Our target was a YmgB/AriR family biofilm development regulator from Erwiniaceae, or possibly one domain of it. The site was a largely helical surface, with hydrophobic side chains flanked by charged and polar ones. Nothing you will hear was measured: the structures and the effects of mutations were all predicted.

Here is the target: MPQTRVGPALQNYLDSPDEQYATEAAIIGSIVRKLVATTGHVNNRAIILALVNELESKNNPIHQDVLRNCLQIVVGHTPDENN

And here is the starting nanobody: QVQLQESGGGLVQAGGSLRLSCAASGNISNVLLMGWYRQAPGKERELVASILNKRLTNYADSVKGRFTISRDNAKNTVYLQMNSLKPEDTAVYYCAAADIYRLKFGRLSPSTVSYWGQGTQVTVSS

Here is the predicted structure of the unmutated complex.
Amino acid sequence: MPQTRVGPALQNYLDSPDEQYATEAAIIGSIVRKLVATTGHVNNRAIILALVNELESKNNPIHQDVLRNCLQIVVGHTPDENN
Amino acid sequence: QVQLQESGGGLVQAGGSLRLSCAASGNISNVLLMGWYRQAPGKERELVASILNKRLTNYADSVKGRFTISRDNAKNTVYLQMNSLKPEDTAVYYCAAADIYRLKFGRLSPSTVSYWGQGTQVTVSS
Repeated sequence: MPQTRVGPALQNYLDSPDEQYATEAAIIGSIVRKLVATTGHVNNRAIILALVNELESKNNPIHQDVLRNCLQIVVGHTPDENN
Repeated sequence: QVQLQESGGGLVQAGGSLRLSCAASGNISNVLLMGWYRQAPGKERELVASILNKRLTNYADSVKGRFTISRDNAKNTVYLQMNSLKPEDTAVYYCAAADIYRLKFGRLSPSTVSYWGQGTQVTVSS
């Protein structure tokens, strides 16, 4: 995949997310839009790093749990060539 | 591949302090989660502390308030400051790392560890 776009598995998920993770999908979508707007490109690695930075900045456990769910969604839809 | 090199283990009296270091080298660009496990004779390997990215830390209950994990990203090195050491802390301490694609909710677990160090012995005498 070109390093300038969201991976196809993640993009397919975000186009039709599970209803129970609608909040997480919206947060991931917002991060994608912000990365495109600020750097002109996005890939799954950049999304993961942005989520980690968000997670580091939050003190509220409920916010942290949502961000951990976001992280799992992105990681779970990111192919790992070593696995 | 990634290599993890521990240092700083040794023999210390109860109440004393040690500082472990773990330097990561090789293809480390995806190594975001690092931590320390320990294994005492006859026991299972257990998580001691982990750090995600720069500062998101987690500790085993048995070491909270006594141990501090930190990371120097410029040196790709993780430190474990161990204070108020007890004989029960005697174990081989292993550095562990997970790449960005093996995170499970941003947490370190034995099943998600990508790389292990060789281990360093810590012995706390009473």

We'll number each chain sequentially, without an antibody scheme. In the nanobody's CDR1, S29 and N30 hydrogen-bonded to target R45, and L32 rested on target L49. CDR2 covered target V52, N53, L55 and E56, while CDR3 reached across target I48, L49, R68, N69, Q72 and T78. Each variant was built on the best design so far, which we'll call the baseline.

We began with L32T, L56Y, R102M and L103S, which were predicted to weaken binding greatly. Binder L32 and L56 had rested on target L49 and L55, while the two CDR3 residues only grazed the target. The variant could not be placed reliably. A polar threonine and a bulky tyrosine may have suited those leucine contacts poorly, but we can't separate the four mutations.

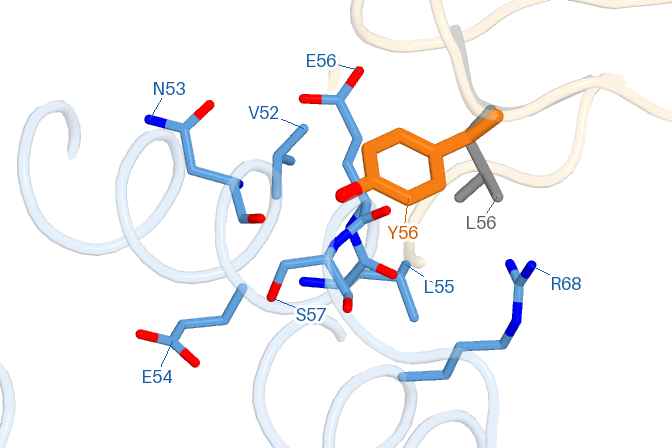
L56Y is overlaid on the earlier pose near target L55 and E56, with the old side chain gray, the new one orange and target residues blue. Throughout, dashed lines are the polar contacts of just the one model drawn; a bond that most other predictions lack is treated as absent in the text.

Relative to the baseline, L56Q with Y101L sharply weakened the modelled association. No dependable binding mode emerged. Glutamine put a polar amide where leucine had met target L55, and binder 101 lost the ring that had lain against target I48 and T78. Either could have cost hydrophobic contact.

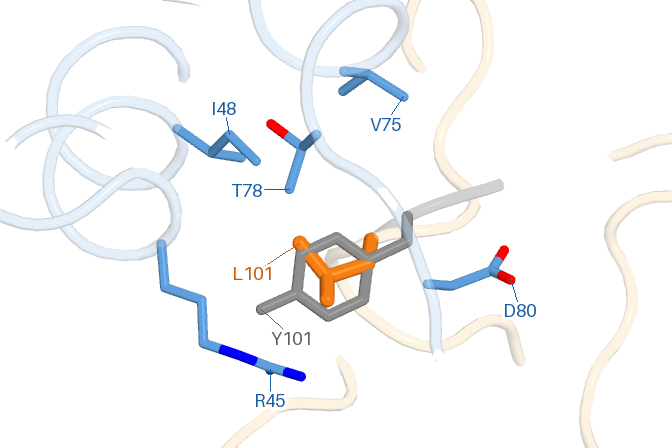
Y101L is shown with target I48, V75 and T78.

In the L52S, F105Y variant, predicted recognition was far poorer than in the baseline. Binder L52 had covered target V52, and F105 had lain along target R68, N69 and Q72. With no trustworthy complex to inspect, we can only note that serine removed much nonpolar surface, whereas tyrosine kept the ring and added a hydroxyl.

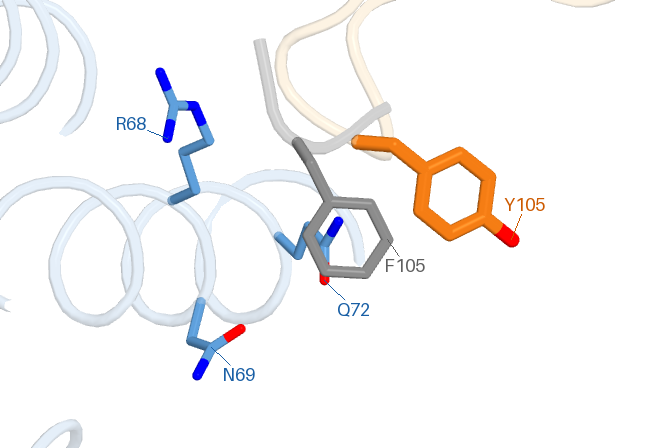
F105Y appears beside target R68, N69 and Q72.

The N58D, K104G, F105Y, S109T variant was expected to bind more strongly, and it became the baseline. Binder K104 had only brushed target Q72, but G104 formed a backbone-to-backbone hydrogen bond with it. Y105 kept the ring contacts and the backbone bond to target R68, while losing the one to Q72. Binder 58 and 109 made no lasting contact before or after. Glycine may have let the loop settle closer, though no mutation was isolated. Since Y105 was tolerated here, L52S looks the likelier problem in the previous variant.

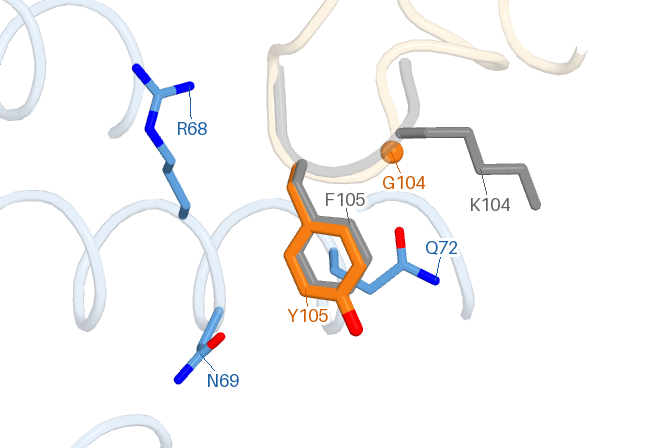
F105Y and K104G are drawn with target R68, N69 and Q72.

Together, L32G, R55S, L56W and L103M were predicted to weaken binding severely, and the model found no convincing placement. In the baseline, binder L32, L56 and L103 met target L49, L55 and L71, and binder R55 lay against target E56. Removing one leucine side chain and reshaping two others probably disturbed too much of that fit.

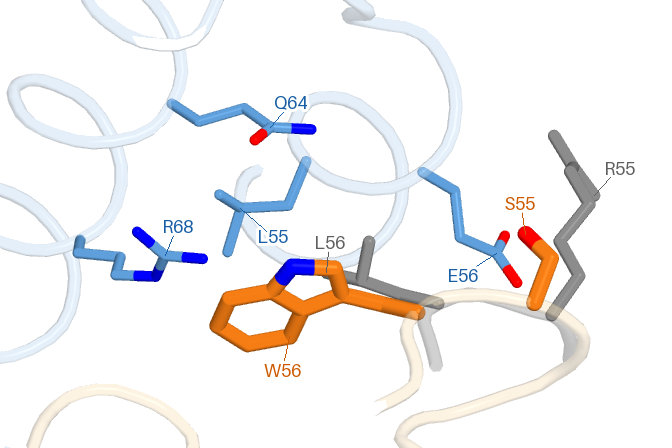
L56W and R55S are shown near target L55 and E56.

K54S with Y105R did not appreciably alter the computed association, so the baseline stayed. Binder S54 kept the backbone bond to target E56 and added a side-chain bond. R105 still lay along target R68 and Q72, and gained a salt bridge to target D65 and a hydrogen bond to N69. Its long side chain apparently could stand in for the ring, yet the extra polar bonds brought no net gain.

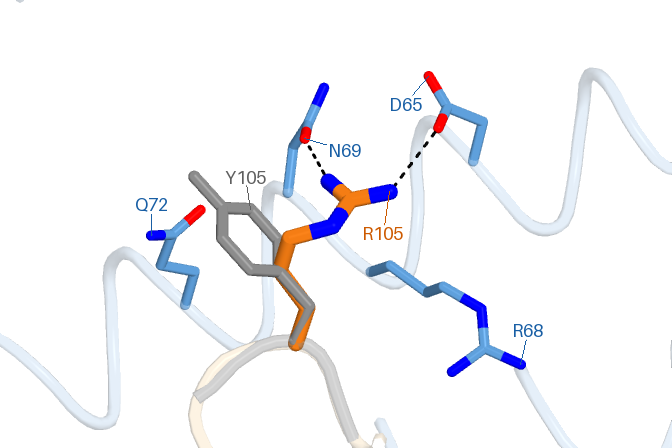
Y105R is drawn among target D65, R68, N69 and Q72.

With Y105F and G106W, predicted recognition was much poorer, and the loop's contacts rearranged. F105 moved to target I48, V52, L71 and V75, while W106 lay against target R68, L71 and Q72. The binder lost G104's bond to Q72, along with the contacts of L103 and R107, although its N53 gained a bond to target N53. Phenylalanine had held the usual position in the starting design, so the tryptophan's bulk probably drove the shift.

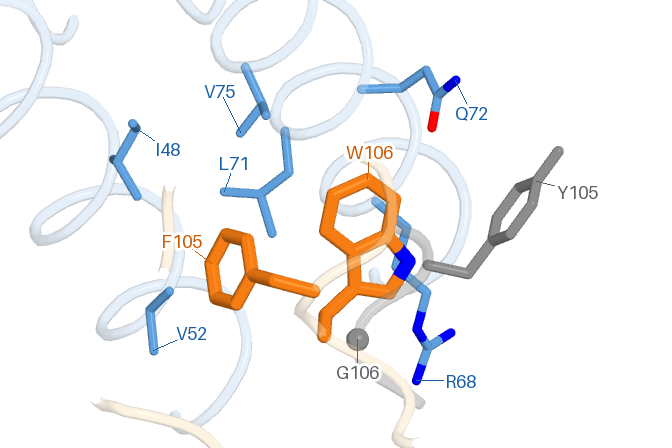
Y105F and G106W are shown with the old binder overlaid on the new pose, near target I48, V52, R68 and L71.

The N30R, G104F, Y105I, R107L variant was expected to bind far more weakly, and its position on the target was unresolved. Arginine at binder 30 replaced a hydrogen-bond partner of target R45 with a like charge. The other mutations put bulky or branched hydrophobic groups into the stretch facing target R68 and Q72. Any benefit from removing binder R107's positive charge beside R68 was not apparent.

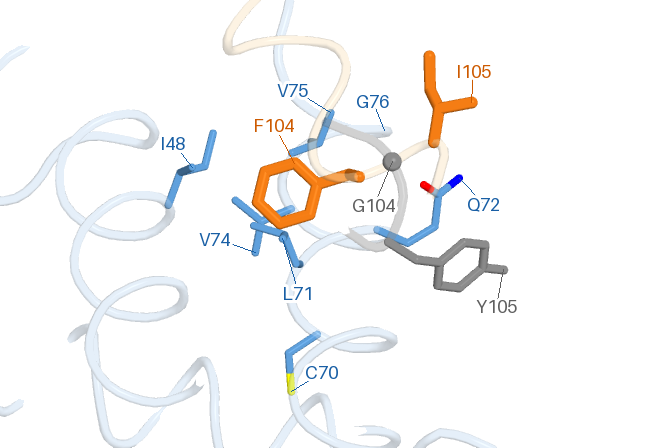
Y105I and G104F are overlaid on the earlier pose near target L71, Q72 and V75.

G104L with Y105Q weakened predicted binding. Binder L104 kept the backbone bond to target Q72, so that bond did not require glycine. Q105 stayed against target R68 and Q72 and hydrogen-bonded to N69 and Q72, but no longer packed against N69. The contacts don't fully explain the decline, though less ring surface or a less flexible loop may have contributed.

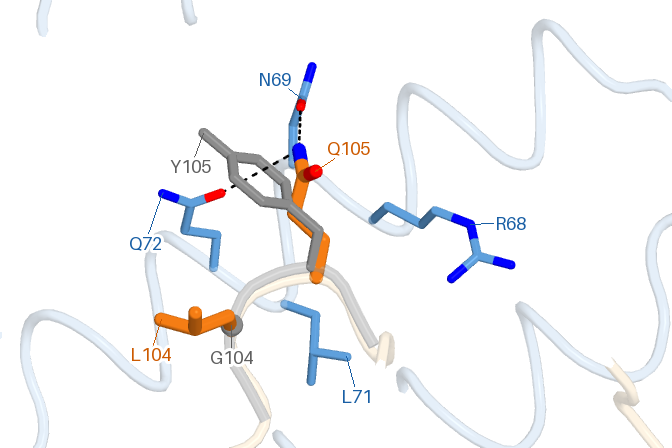
Y105Q and G104L appear with target R68, N69, L71 and Q72.

Relative to the baseline, L56V and G106R greatly weakened the modelled association, leaving no reliable complex. Valine may have been too short to reach target L55 as leucine had. Binder G106 had bonded through its backbone to target R68, so arginine brought both bulk and positive charge next to another arginine.

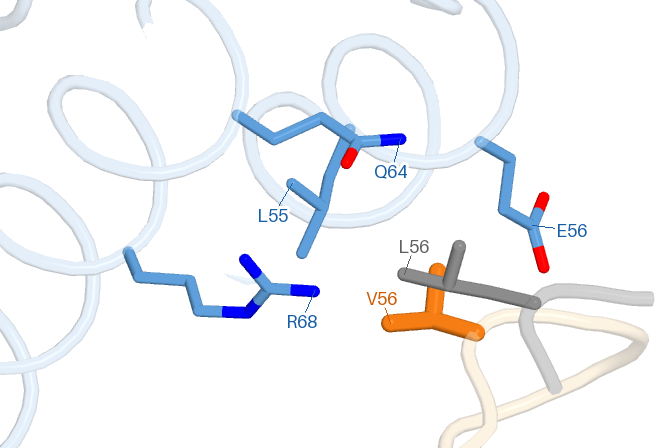
L56V is shown near target L55 and E56.

In the L52G, I100V variant, predicted recognition was far poorer. Binder G52 no longer covered target V52, and V100 kept target I48 but lost L49. CDR2's contacts shifted too: binder N53 lost its hold on target V52 and E56, while binder K54 gained a bond to target N53 and binder L56 engaged E56. Those gains seemingly could not replace the missing hydrophobic contact.

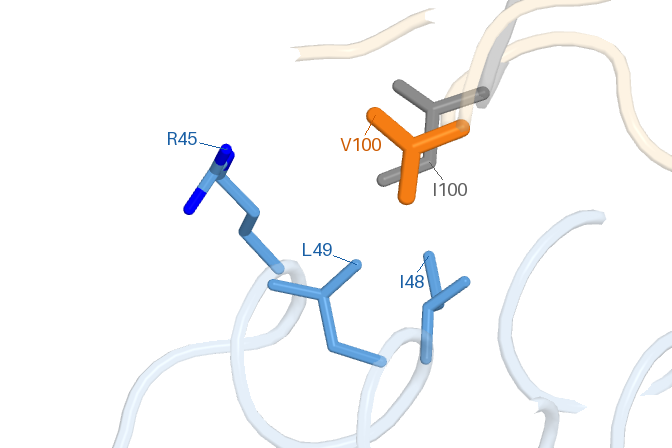
I100V is drawn beside target R45, I48 and L49.

The N53G, L56I, R102N, Y105G variant was expected to bind more weakly. Binder G53 only skimmed target V52 and E56, and G105 made backbone bonds to target R68 and Q72 but had no side chain to lay along them. I56 still met target L55 and added E56, while position 102 remained peripheral. Binder R107 gained a salt bridge to target D65, but R55 lost its backbone bond to target E56 and L103 left target L71. Reduced packing plausibly outweighed the gains.

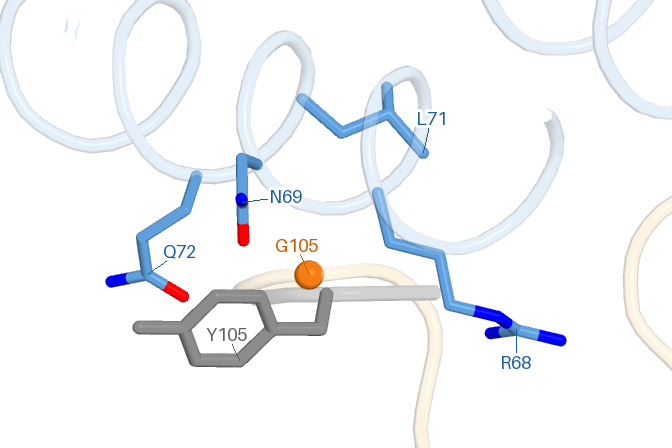
Y105G is shown with target R68, N69 and Q72.

N30D with D99E strengthened predicted binding, and this pair joined the baseline. At binder 30, the hydrogen bond to target R45 became a salt bridge, as a carboxylate replaced a neutral amide of similar size. Binder 99 had no persistent contact in either form, and binder Y101 lost a contact with target D80. The charge pair is the natural explanation, although N30D was never tested alone.

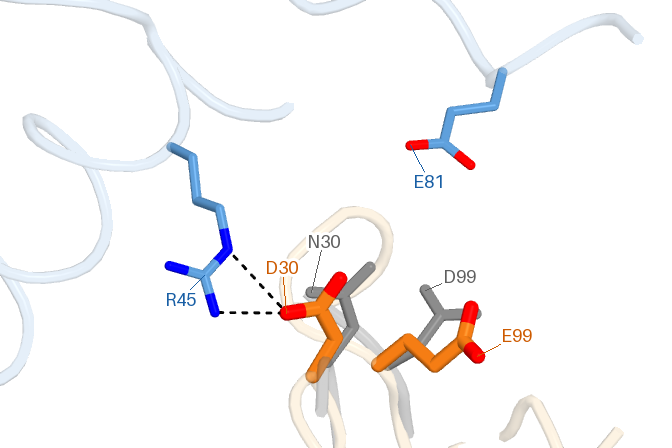
N30D and D99E are drawn with target R45 and E81.

Relative to this new baseline, L32F, N53D, Y101F and G106D sharply weakened the computed association, and no credible arrangement was found. Aspartate at binder 53 put a negative charge where asparagine had bonded to target E56. The other mutations enlarged the residue on target L49, removed the hydroxyl from the ring near target R45 and T78, and replaced the glycine beside target R68. Any of them might have mattered.

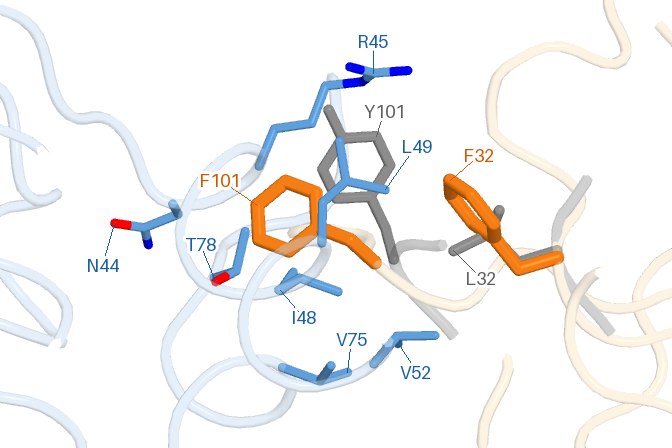
Y101F and L32F are overlaid on the earlier pose near target R45, I48, L49 and T78.

With N53D, I100V, Y101L and L103I, predicted recognition was again far poorer, and the placement was uncertain. The possible repulsion from target E56 recurred. Meanwhile, three CDR3 side chains that had covered target I48, L49, L71 and T78 became smaller or differently branched, suggesting that hydrophobic character alone might not preserve the fit.

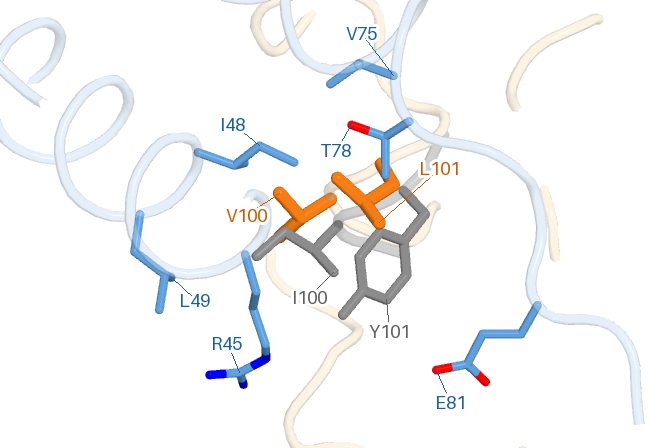
Y101L and I100V are overlaid on the earlier pose near target I48, L49 and T78.

The D30S, L32F, R55K, G106W variant was expected to bind much more weakly, and it gave no reliable binding geometry. Serine removed the charge that paired with target R45, and large rings went in beside target L49 and R68. Lysine at least kept binder 55 positive near target E56.

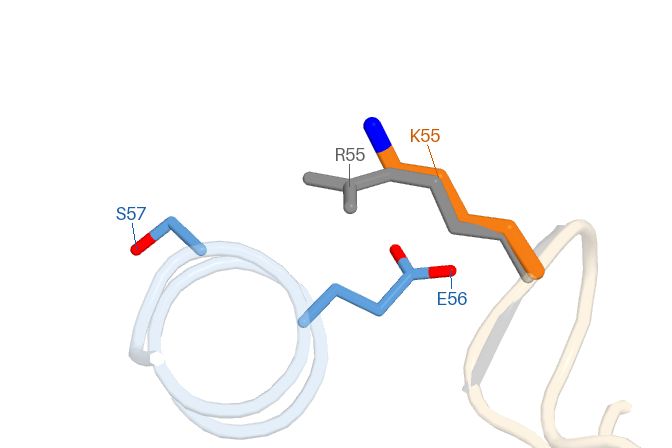
R55K is overlaid on the earlier pose beside target E56 and S57.

N53G with R55K left predicted binding essentially unchanged, and the baseline was kept. Binder G53 gave up its hydrogen bond and close contacts with target V52 and E56. K55 still lay against E56 and bonded to it through its own backbone, but lost the bond to that residue's backbone. Binder Y101 also lost touch with target R45. These contacts seemed dispensable, which points to other mutations in the earlier variants carrying N53G or R55K.

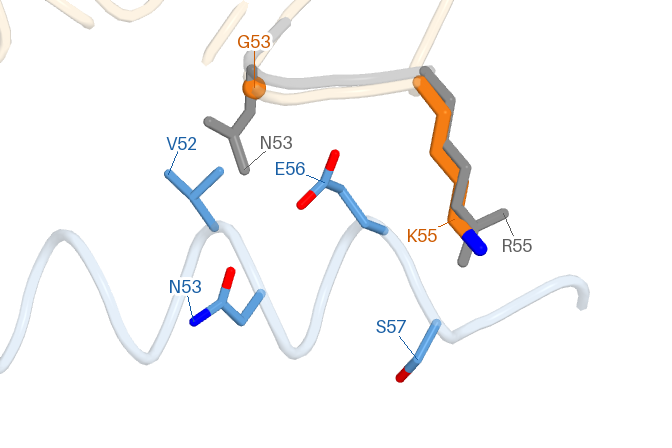
N53G and R55K are shown with target V52, N53 and E56.

The best design overall therefore carried N30D, N58D, D99E, K104G, F105Y and S109T. It was predicted to bind better than the start, with moderate confidence in its interface.

Its sequence was: QVQLQESGGGLVQAGGSLRLSCAASGNISDVLLMGWYRQAPGKERELVASILNKRLTDYADSVKGRFTISRDNAKNTVYLQMNSLKPEDTAVYYCAAAEIYRLGYGRLTPSTVSYWGQGTQVTVSS

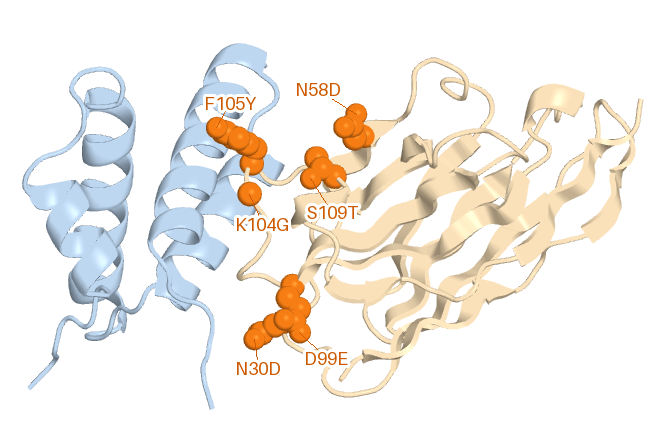
The final complex shows the target in pale blue, the binder in pale orange and the side chains that differ from the start as orange spheres.

So what did this target want? Remembering that mutations always came in groups, the predictions favored a closely fitted hydrophobic core: binder L32 on target L49, L52 on V52, L56 on L55, I100 on I48 and L49, Y101 on I48 and T78, and L103 on L71. Every variant that altered one of these fared worse.

Around that core, they favored an acid at binder 30 facing target R45, and CDR2 backbone bonds to target E56, with latitude in the side chains at binder 53 to 55. Along target R68 and Q72, they favored glycines at binder 104 and 106, flanking a ring or a long arginine at 105. They argued against shrinking or enlarging the core side chains, adding a side chain at binder 106, or placing like charges opposite target R45 and E56. And extra hydrogen bonds, by themselves, were no guarantee of better predicted binding.